Interviewer: A binder has to cover greasy side chains and satisfy exposed backbone while accommodating the charged residues around them. That is the problem posed by this site on the negative modulator of initiation of replication.

The target sequence is: MKTIEVDEELYRYIASHTQHIGESASDILRRMLKFTAGQPAAVNDTQPVSAPAPSKAAPSAGNESRPQDRVRAVRELMLSDEYAEQKRAVNRFMLILSTLYRLDTAAFAEATTSLQGRTRIYFAGDEHTLLQSGTHTKPKHVPGTPYWVITNTNTGRKRSMVEHIMLSMQFPSELAEKVCGTI

The starting minibinder, 71 residues long, is: GPPPASGLRRLPVDDEALREMRAYIRAFRRRERRARRRWGELSREERREYRLLGRLASALERAIAEEARAQ

In silico complex, binder last:
Amino acid sequence: MKTIEVDEELYRYIASHTQHIGESASDILRRMLKFTAGQPAAVNDTQPVSAPAPSKAAPSAGNESRPQDRVRAVRELMLSDEYAEQKRAVNRFMLILSTLYRLDTAAFAEATTSLQGRTRIYFAGDEHTLLQSGTHTKPKHVPGTPYWVITNTNTGRKRSMVEHIMLSMQFPSELAEKVCGTI
Amino acid sequence: GPPPASGLRRLPVDDEALREMRAYIRAFRRRERRARRRWGELSREERREYRLLGRLASALERAIAEEARAQ
């Protein structure tokens, strides 16, 4: 067992990546760094799936929250001070993505993979993949997740992406519409 | 007792996690070097996250080095 010393800002950043009450700092750090490492060198010459390193099949974690609990969490996000402070559509979009990932990492991974079936790459496990996928894509890291997402899209496209992801994650369509309307 | 030095917080990290994270830290450092070449194109938030993750990587590298010296 070793101890690392971190400043207050970094401590809060690490704590913000907690997914389970009582999990160890080692678990949080392992998850954060594994995702930022991206994929193995054999990742692909092929169509990048845009799915990040945790991909293999997020086993099971999706069942630890009931669907009703996930719906409640999204509604609480919409009403939160944190969400209200986001003055730009891109920042609201990013916060929605971070929240959806935290609620069900396996379903989120599947949803982002199904977006990949189009001619455009929206999500990837690293910035470089998105910089190379098009011109001026403006990739941003989705906080608390292993994902980067392009942000050079207009608000309608951001809404379409959120709608797709929420429906794939089996949220009610009425909630998906409401969330999209707040972007 | 005296106040914490400069607001530092201590986090326990097990030795197995440190060993596993070595490869992840190297991958992060490669990504960080690429980002430094385009630092001005990053948003303020992206720069902040790279700085935070860089400080984290440095703290973990120090712990790894201290373990090696104790051997």

How do they meet?

Designer: All structures here are computed, as is every verdict on whether a substitution helps, harms or maintains binding; none is measured. The binder's strand, through R9, L11 and V13, pairs with the backbone of target V6, I4 and K2. Its two helices cover target residues including L10, Y13, L29 and L33. Each variant is built on, and compared with, the best design so far, called the reference.

Interviewer: What does E67Y do? The binder's glutamate sits in the second helix, against target K2.

Designer: It ranks about the same, so the starting design remains the reference. The pose shifts, but tyrosine also rests against K2, suggesting that this contact does not need a negative charge.

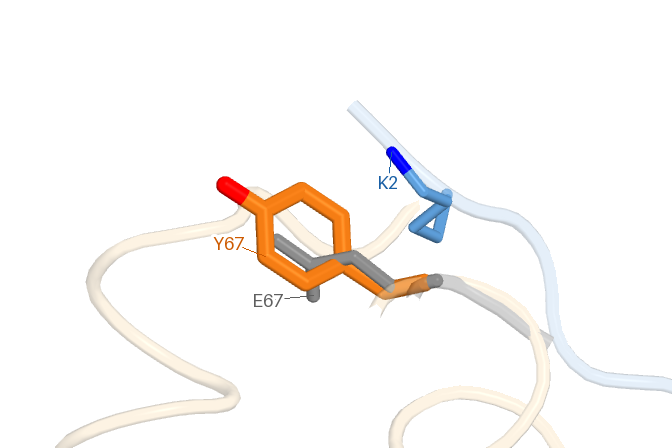
E67Y beside target K2, with the old binder laid onto the new pose, the old side chain gray, the new one orange and the target residue blue. Throughout, dashed lines are the polar contacts of just the one model drawn; the text follows the consensus of the predictions, so the two can differ.

Interviewer: And L53M, in the same helix, where leucine touches target Y13?

Designer: That is predicted to strengthen binding and becomes the reference. Methionine keeps Y13 and also reaches target M32, L33 and T36, while binder I25 gains contact with L33. Its longer, flexible chain probably follows this largely nonpolar surface better than branched leucine does.

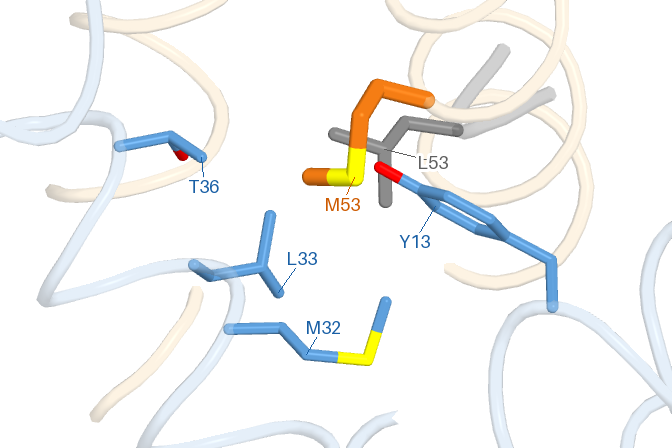
L53M with target Y13, M32, L33 and T36.

Interviewer: What about L60M? That leucine, farther along the helix, lies against target I4.

Designer: The variant ranks worse, and leucine stays. Methionine retains I4 and adds target L33, but the pose shifts. Leucine's shape may already suit this space, so that extra reach comes at a cost to the fit.

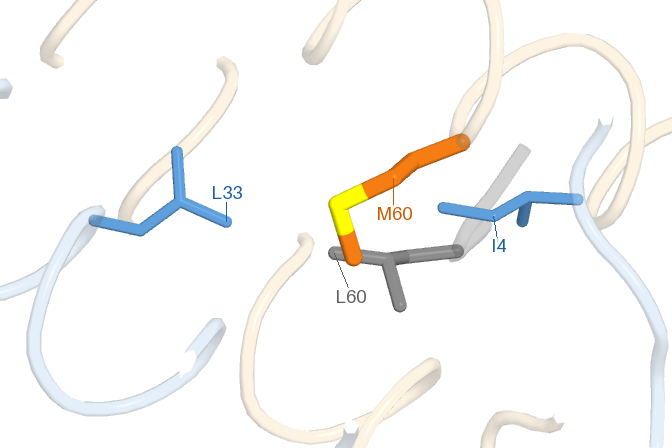
L60M with target I4 and L33.

Interviewer: Next is L11V with E67Q. Binder L11 pairs with target I4 and touches V6, Y11, I14 and A25, while E67 meets target K2.

Designer: Predicted binding is essentially unchanged, and neither is kept. Valine preserves the backbone hydrogen bond and touches target I4 and Y11, while glutamine only grazes K2. The pose shifts, and binder P12 leaves target M1. The intact strand pairing may make a smaller side chain tolerable, although the two effects cannot be separated.

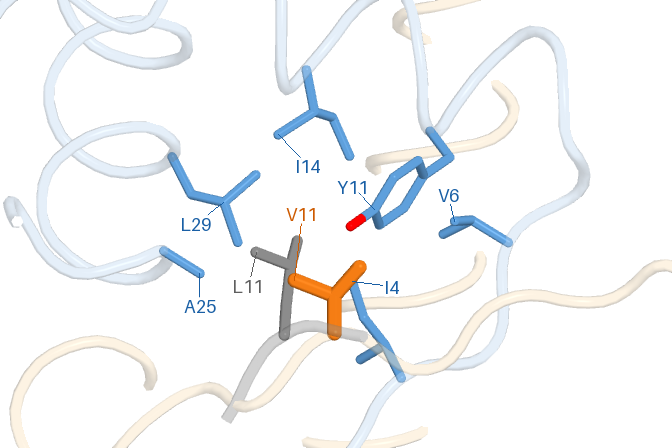
L11V with target I4, V6, Y11, I14, A25 and L29.

Interviewer: How does L11F fare, replacing the leucine in that same hydrophobic cluster?

Designer: It is less likely to bind, by the model, so L11 remains. The backbone bond survives, and the ring touches target I4, Y11, I14, A25 and L29. However, the pose changes, with binder P12 moving from target M1 to A25. The ring's bulk plausibly pushes the strand out of its preferred seat.

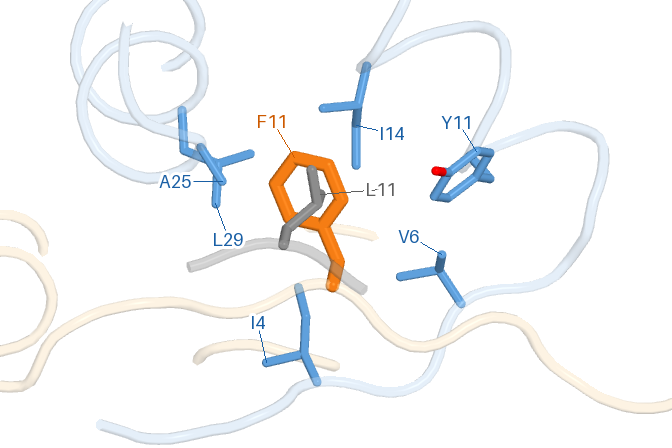
L11F with target I4, V6, Y11, I14, A25 and L29.

Interviewer: What happens with R38L? That arginine, in the binder's first helix, has no lasting contact with the target.

Designer: It ranks better and joins M53 in the reference. Leucine meets target M78, L79 and K178 in a shifted pose. Binder R30 gains a salt bridge to target D81, and binder R31 moves its hydrogen bond from the backbone of target T36 to that of L79. A nonpolar side chain seems to let this helix settle onto another patch.

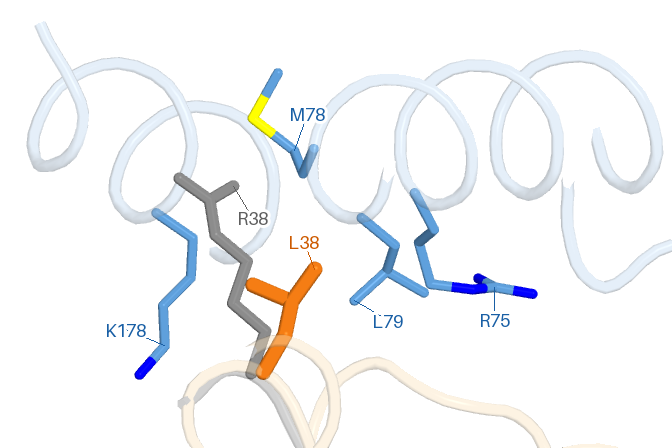
R38L with target R75, M78, L79 and K178, the old binder laid onto the new pose.

Interviewer: And E49I, where the second helix's glutamate leans on target Y13?

Designer: The ranking hardly moves, so E49 stays. Isoleucine leans on the same tyrosine. Elsewhere, binder G7 gains a backbone bond with target E8, and R31 a salt bridge with target E76, without evident benefit. Greater hydrophobicity apparently adds little here.

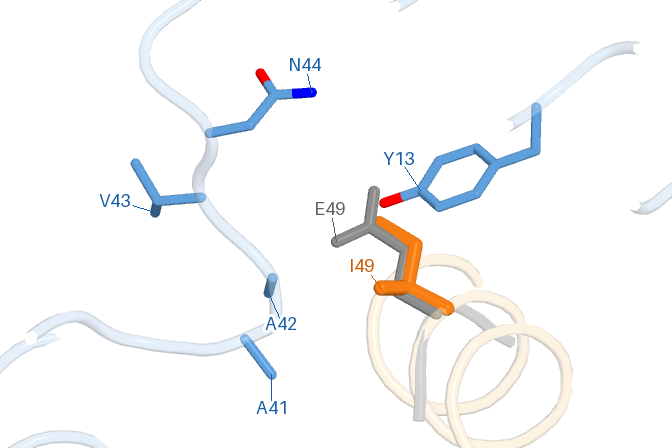
E49I with target Y13, A41, A42, V43 and N44.

Interviewer: D14S changes the loop after the binder's strand. The aspartate touches target M1 and hydrogen-bonds to target S26 through both backbone and side chain. What follows?

Designer: By the model, binding is about as likely as before, and D14 is retained. Serine keeps the M1 contact and the backbone bond but loses the side-chain bond. That bond may be dispensable, or offset by a new contact between binder A17 and target S26.

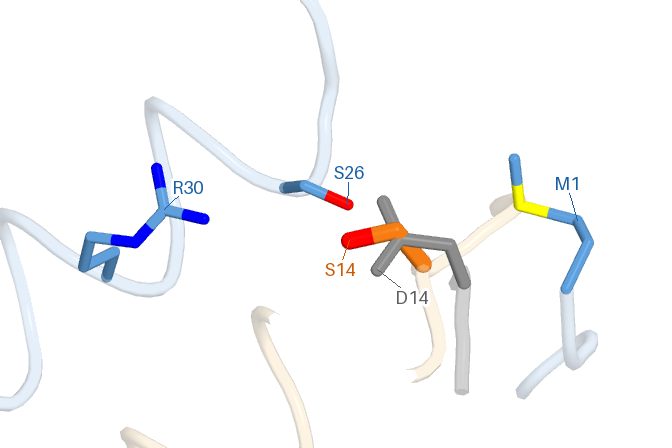
D14S with target M1, S26 and R30.

Interviewer: What about M21F together with L42F? In the first helix, M21 touches target L29, R30 and L33. In the loop between the helices, L42 only brushes target R75 and L79.

Designer: The pair is predicted to strengthen binding, and both enter the reference. F21 keeps methionine's partners and adds target S26, while F42 now lies against R75 and L79. Binder I25 and M53 lose contact with target L33. Either ring could be covering useful surface, and this variant alone cannot say which.

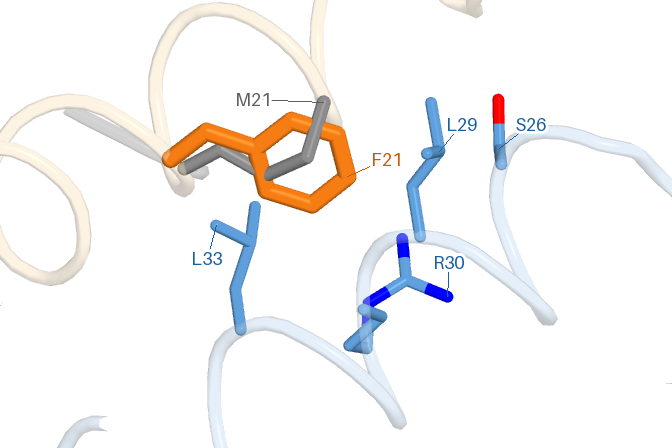
M21F with target S26, L29, R30 and L33.

Interviewer: The binder's own R30, in the first helix, forms a salt bridge with target D81. What does R30K do?

Designer: It ranks worse, so arginine stays. Lysine still makes the salt bridge, and the contacts therefore do not explain the result. Arginine's broader charged group may offer better hydrogen-bond geometry, but that is conjecture.

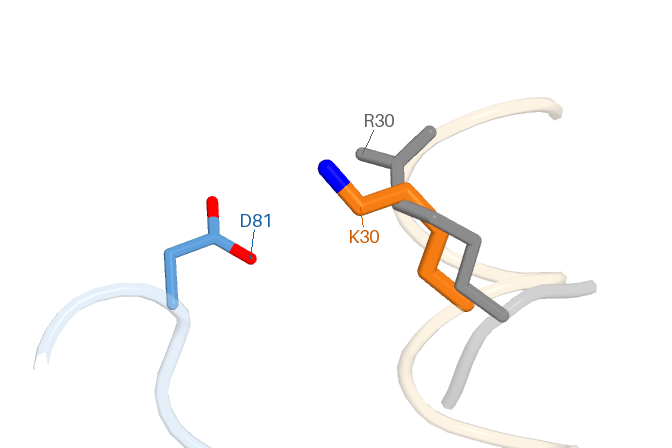
Binder R30K with target D81.

Interviewer: And L60F, back at the leucine that touches target I4?

Designer: This is predicted to weaken binding and is dropped. Phenylalanine keeps I4 and adds target L29, while contacts along the strand rearrange, with binder L11 losing target I14. Taken with L60M, this suggests that the space suits leucine better than a longer or bulkier residue.

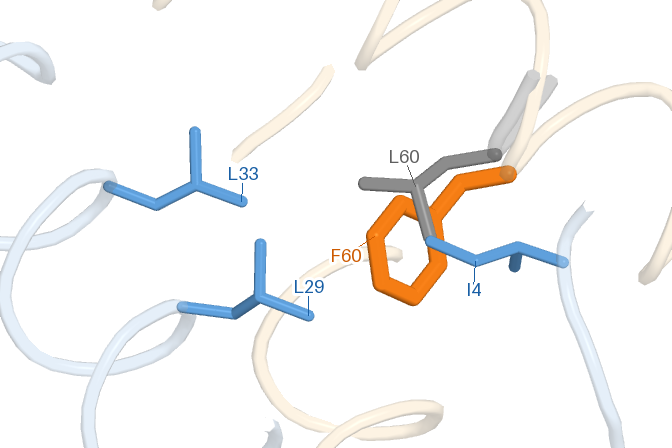
L60F with target I4, L29 and L33.

Interviewer: What if F21M restores methionine, removing the ring that touches target S26, L29, R30 and L33?

Designer: It ranks level with the reference, which keeps F21. Methionine touches the same residues except S26, and binder I25 and M53 regain target L33. Since F42 is still present, the earlier gain probably came mainly from L42F.

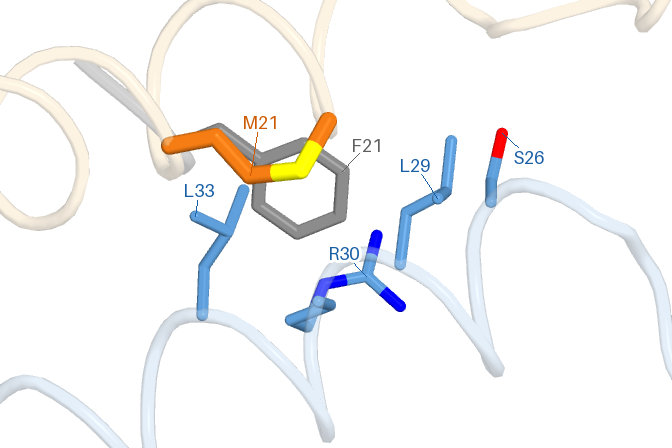
F21M with target S26, L29, R30 and L33.

Interviewer: How about M53L with L60M? In the reference, M53 contacts target Y13 and M32, and L60 contacts target I4.

Designer: The model makes this variant less likely to bind, and neither substitution is carried forward. L53 touches target T36 in place of Y13 and M32, while M60 trades I4 for target L29. Both may contribute, since each was the less favored residue in an earlier single comparison.

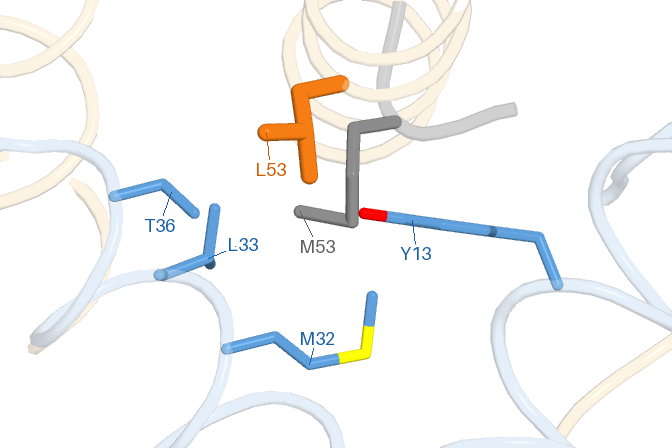
M53L with target Y13, M32, L33 and T36.

Interviewer: Binder L56 lies between those positions, against target L10 and L29. What comes of L56F?

Designer: It ranks far worse, so L56 stays. The ring keeps those partners and adds target I4, I14 and L33, but binder L11 loses target A25, and binder F28 loses target T36. It probably wedges into an already filled core, disturbing the fit on either side. Touching more residues need not mean fitting better.

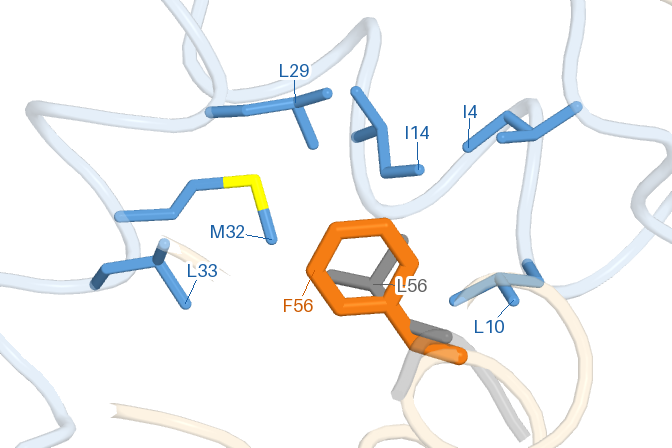
L56F with target I4, L10, I14, L29, M32 and L33.

Interviewer: What about M53Q with R62N? M53 rests on target Y13 and M32, while R62, also in the second helix, scarcely reaches target E5.

Designer: Together they are predicted to weaken binding, leaving the reference unchanged. Glutamine touches and hydrogen-bonds to Y13 but loses M32, and N62 has no stable partner. A polar amide may be a poor replacement for methionine on this surface, although R62N could share the responsibility.

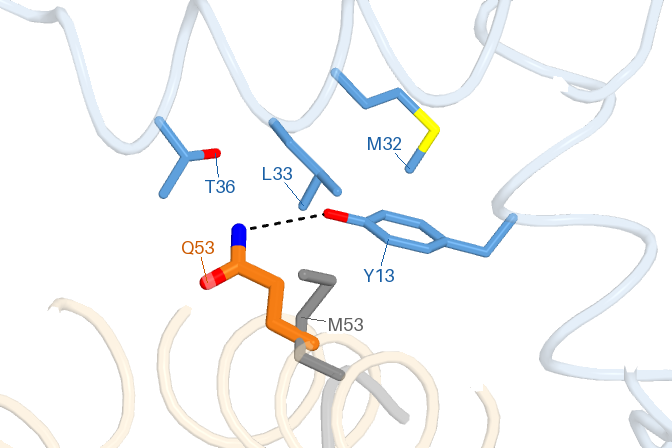
M53Q with target Y13, M32, L33 and T36.

Interviewer: And E41F, in the loop between the helices? The glutamate touches target K178, sits near the like charge of target E174, and makes a backbone hydrogen bond to target R75.

Designer: That variant ranks far better and becomes the reference. Phenylalanine keeps the backbone bond and nestles among target V71, P172, E174, L175 and K178. Nearby, binder A35 gains target L79, L38 gains target R75, and R37 makes a backbone hydrogen bond to target K178. The substitution probably both removes charge repulsion and fills a hydrophobic hollow.

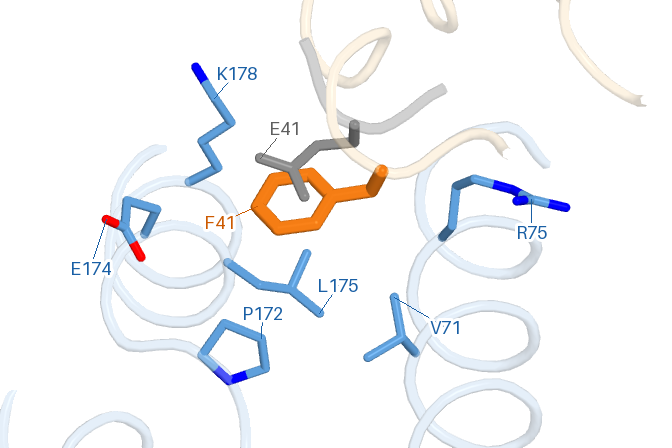
E41F with target V71, R75, P172, E174, L175 and K178.

Interviewer: Which design is best overall?

Designer: The one carrying L53M, R38L, M21F, L42F and E41F. It ranks far better than the start, and its interface is predicted with confidence.

Its sequence is: GPPPASGLRRLPVDDEALREFRAYIRAFRRRERRARRLWGFFSREERREYRLMGRLASALERAIAEEARAQ

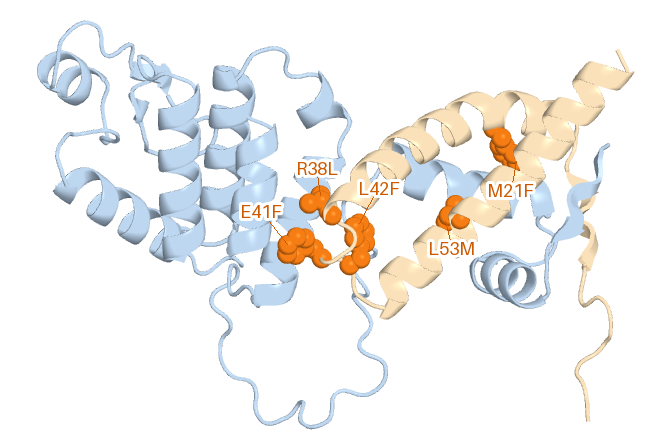
The final complex, with the target pale blue, the binder pale orange and the side chains that differ from the start as orange spheres.

Interviewer: So what does this target want from a binder?

Designer: The predictions favor a strand paired with target K2, I4 and V6, beside a closely fitted hydrophobic core. There, binder positions 11, 56 and 60 suit leucine, 53 suits methionine, and 21 accepts methionine or phenylalanine. They also favor covering the patch around target V71, M78, L79 and L175, with leucine at binder 38 and phenylalanine at 41 and probably 42. Arginine is preferred to lysine at binder 30, opposite target D81, while positions 14, 49 and 67 tolerate the substitutions tried.

They disfavor phenylalanine at binder 11, 60 and especially 56, methionine at 60, and probably a negative charge beside target E174. In these models, added bulk pays where target surface is still loosely covered, and tends to cost where the fit is already snug.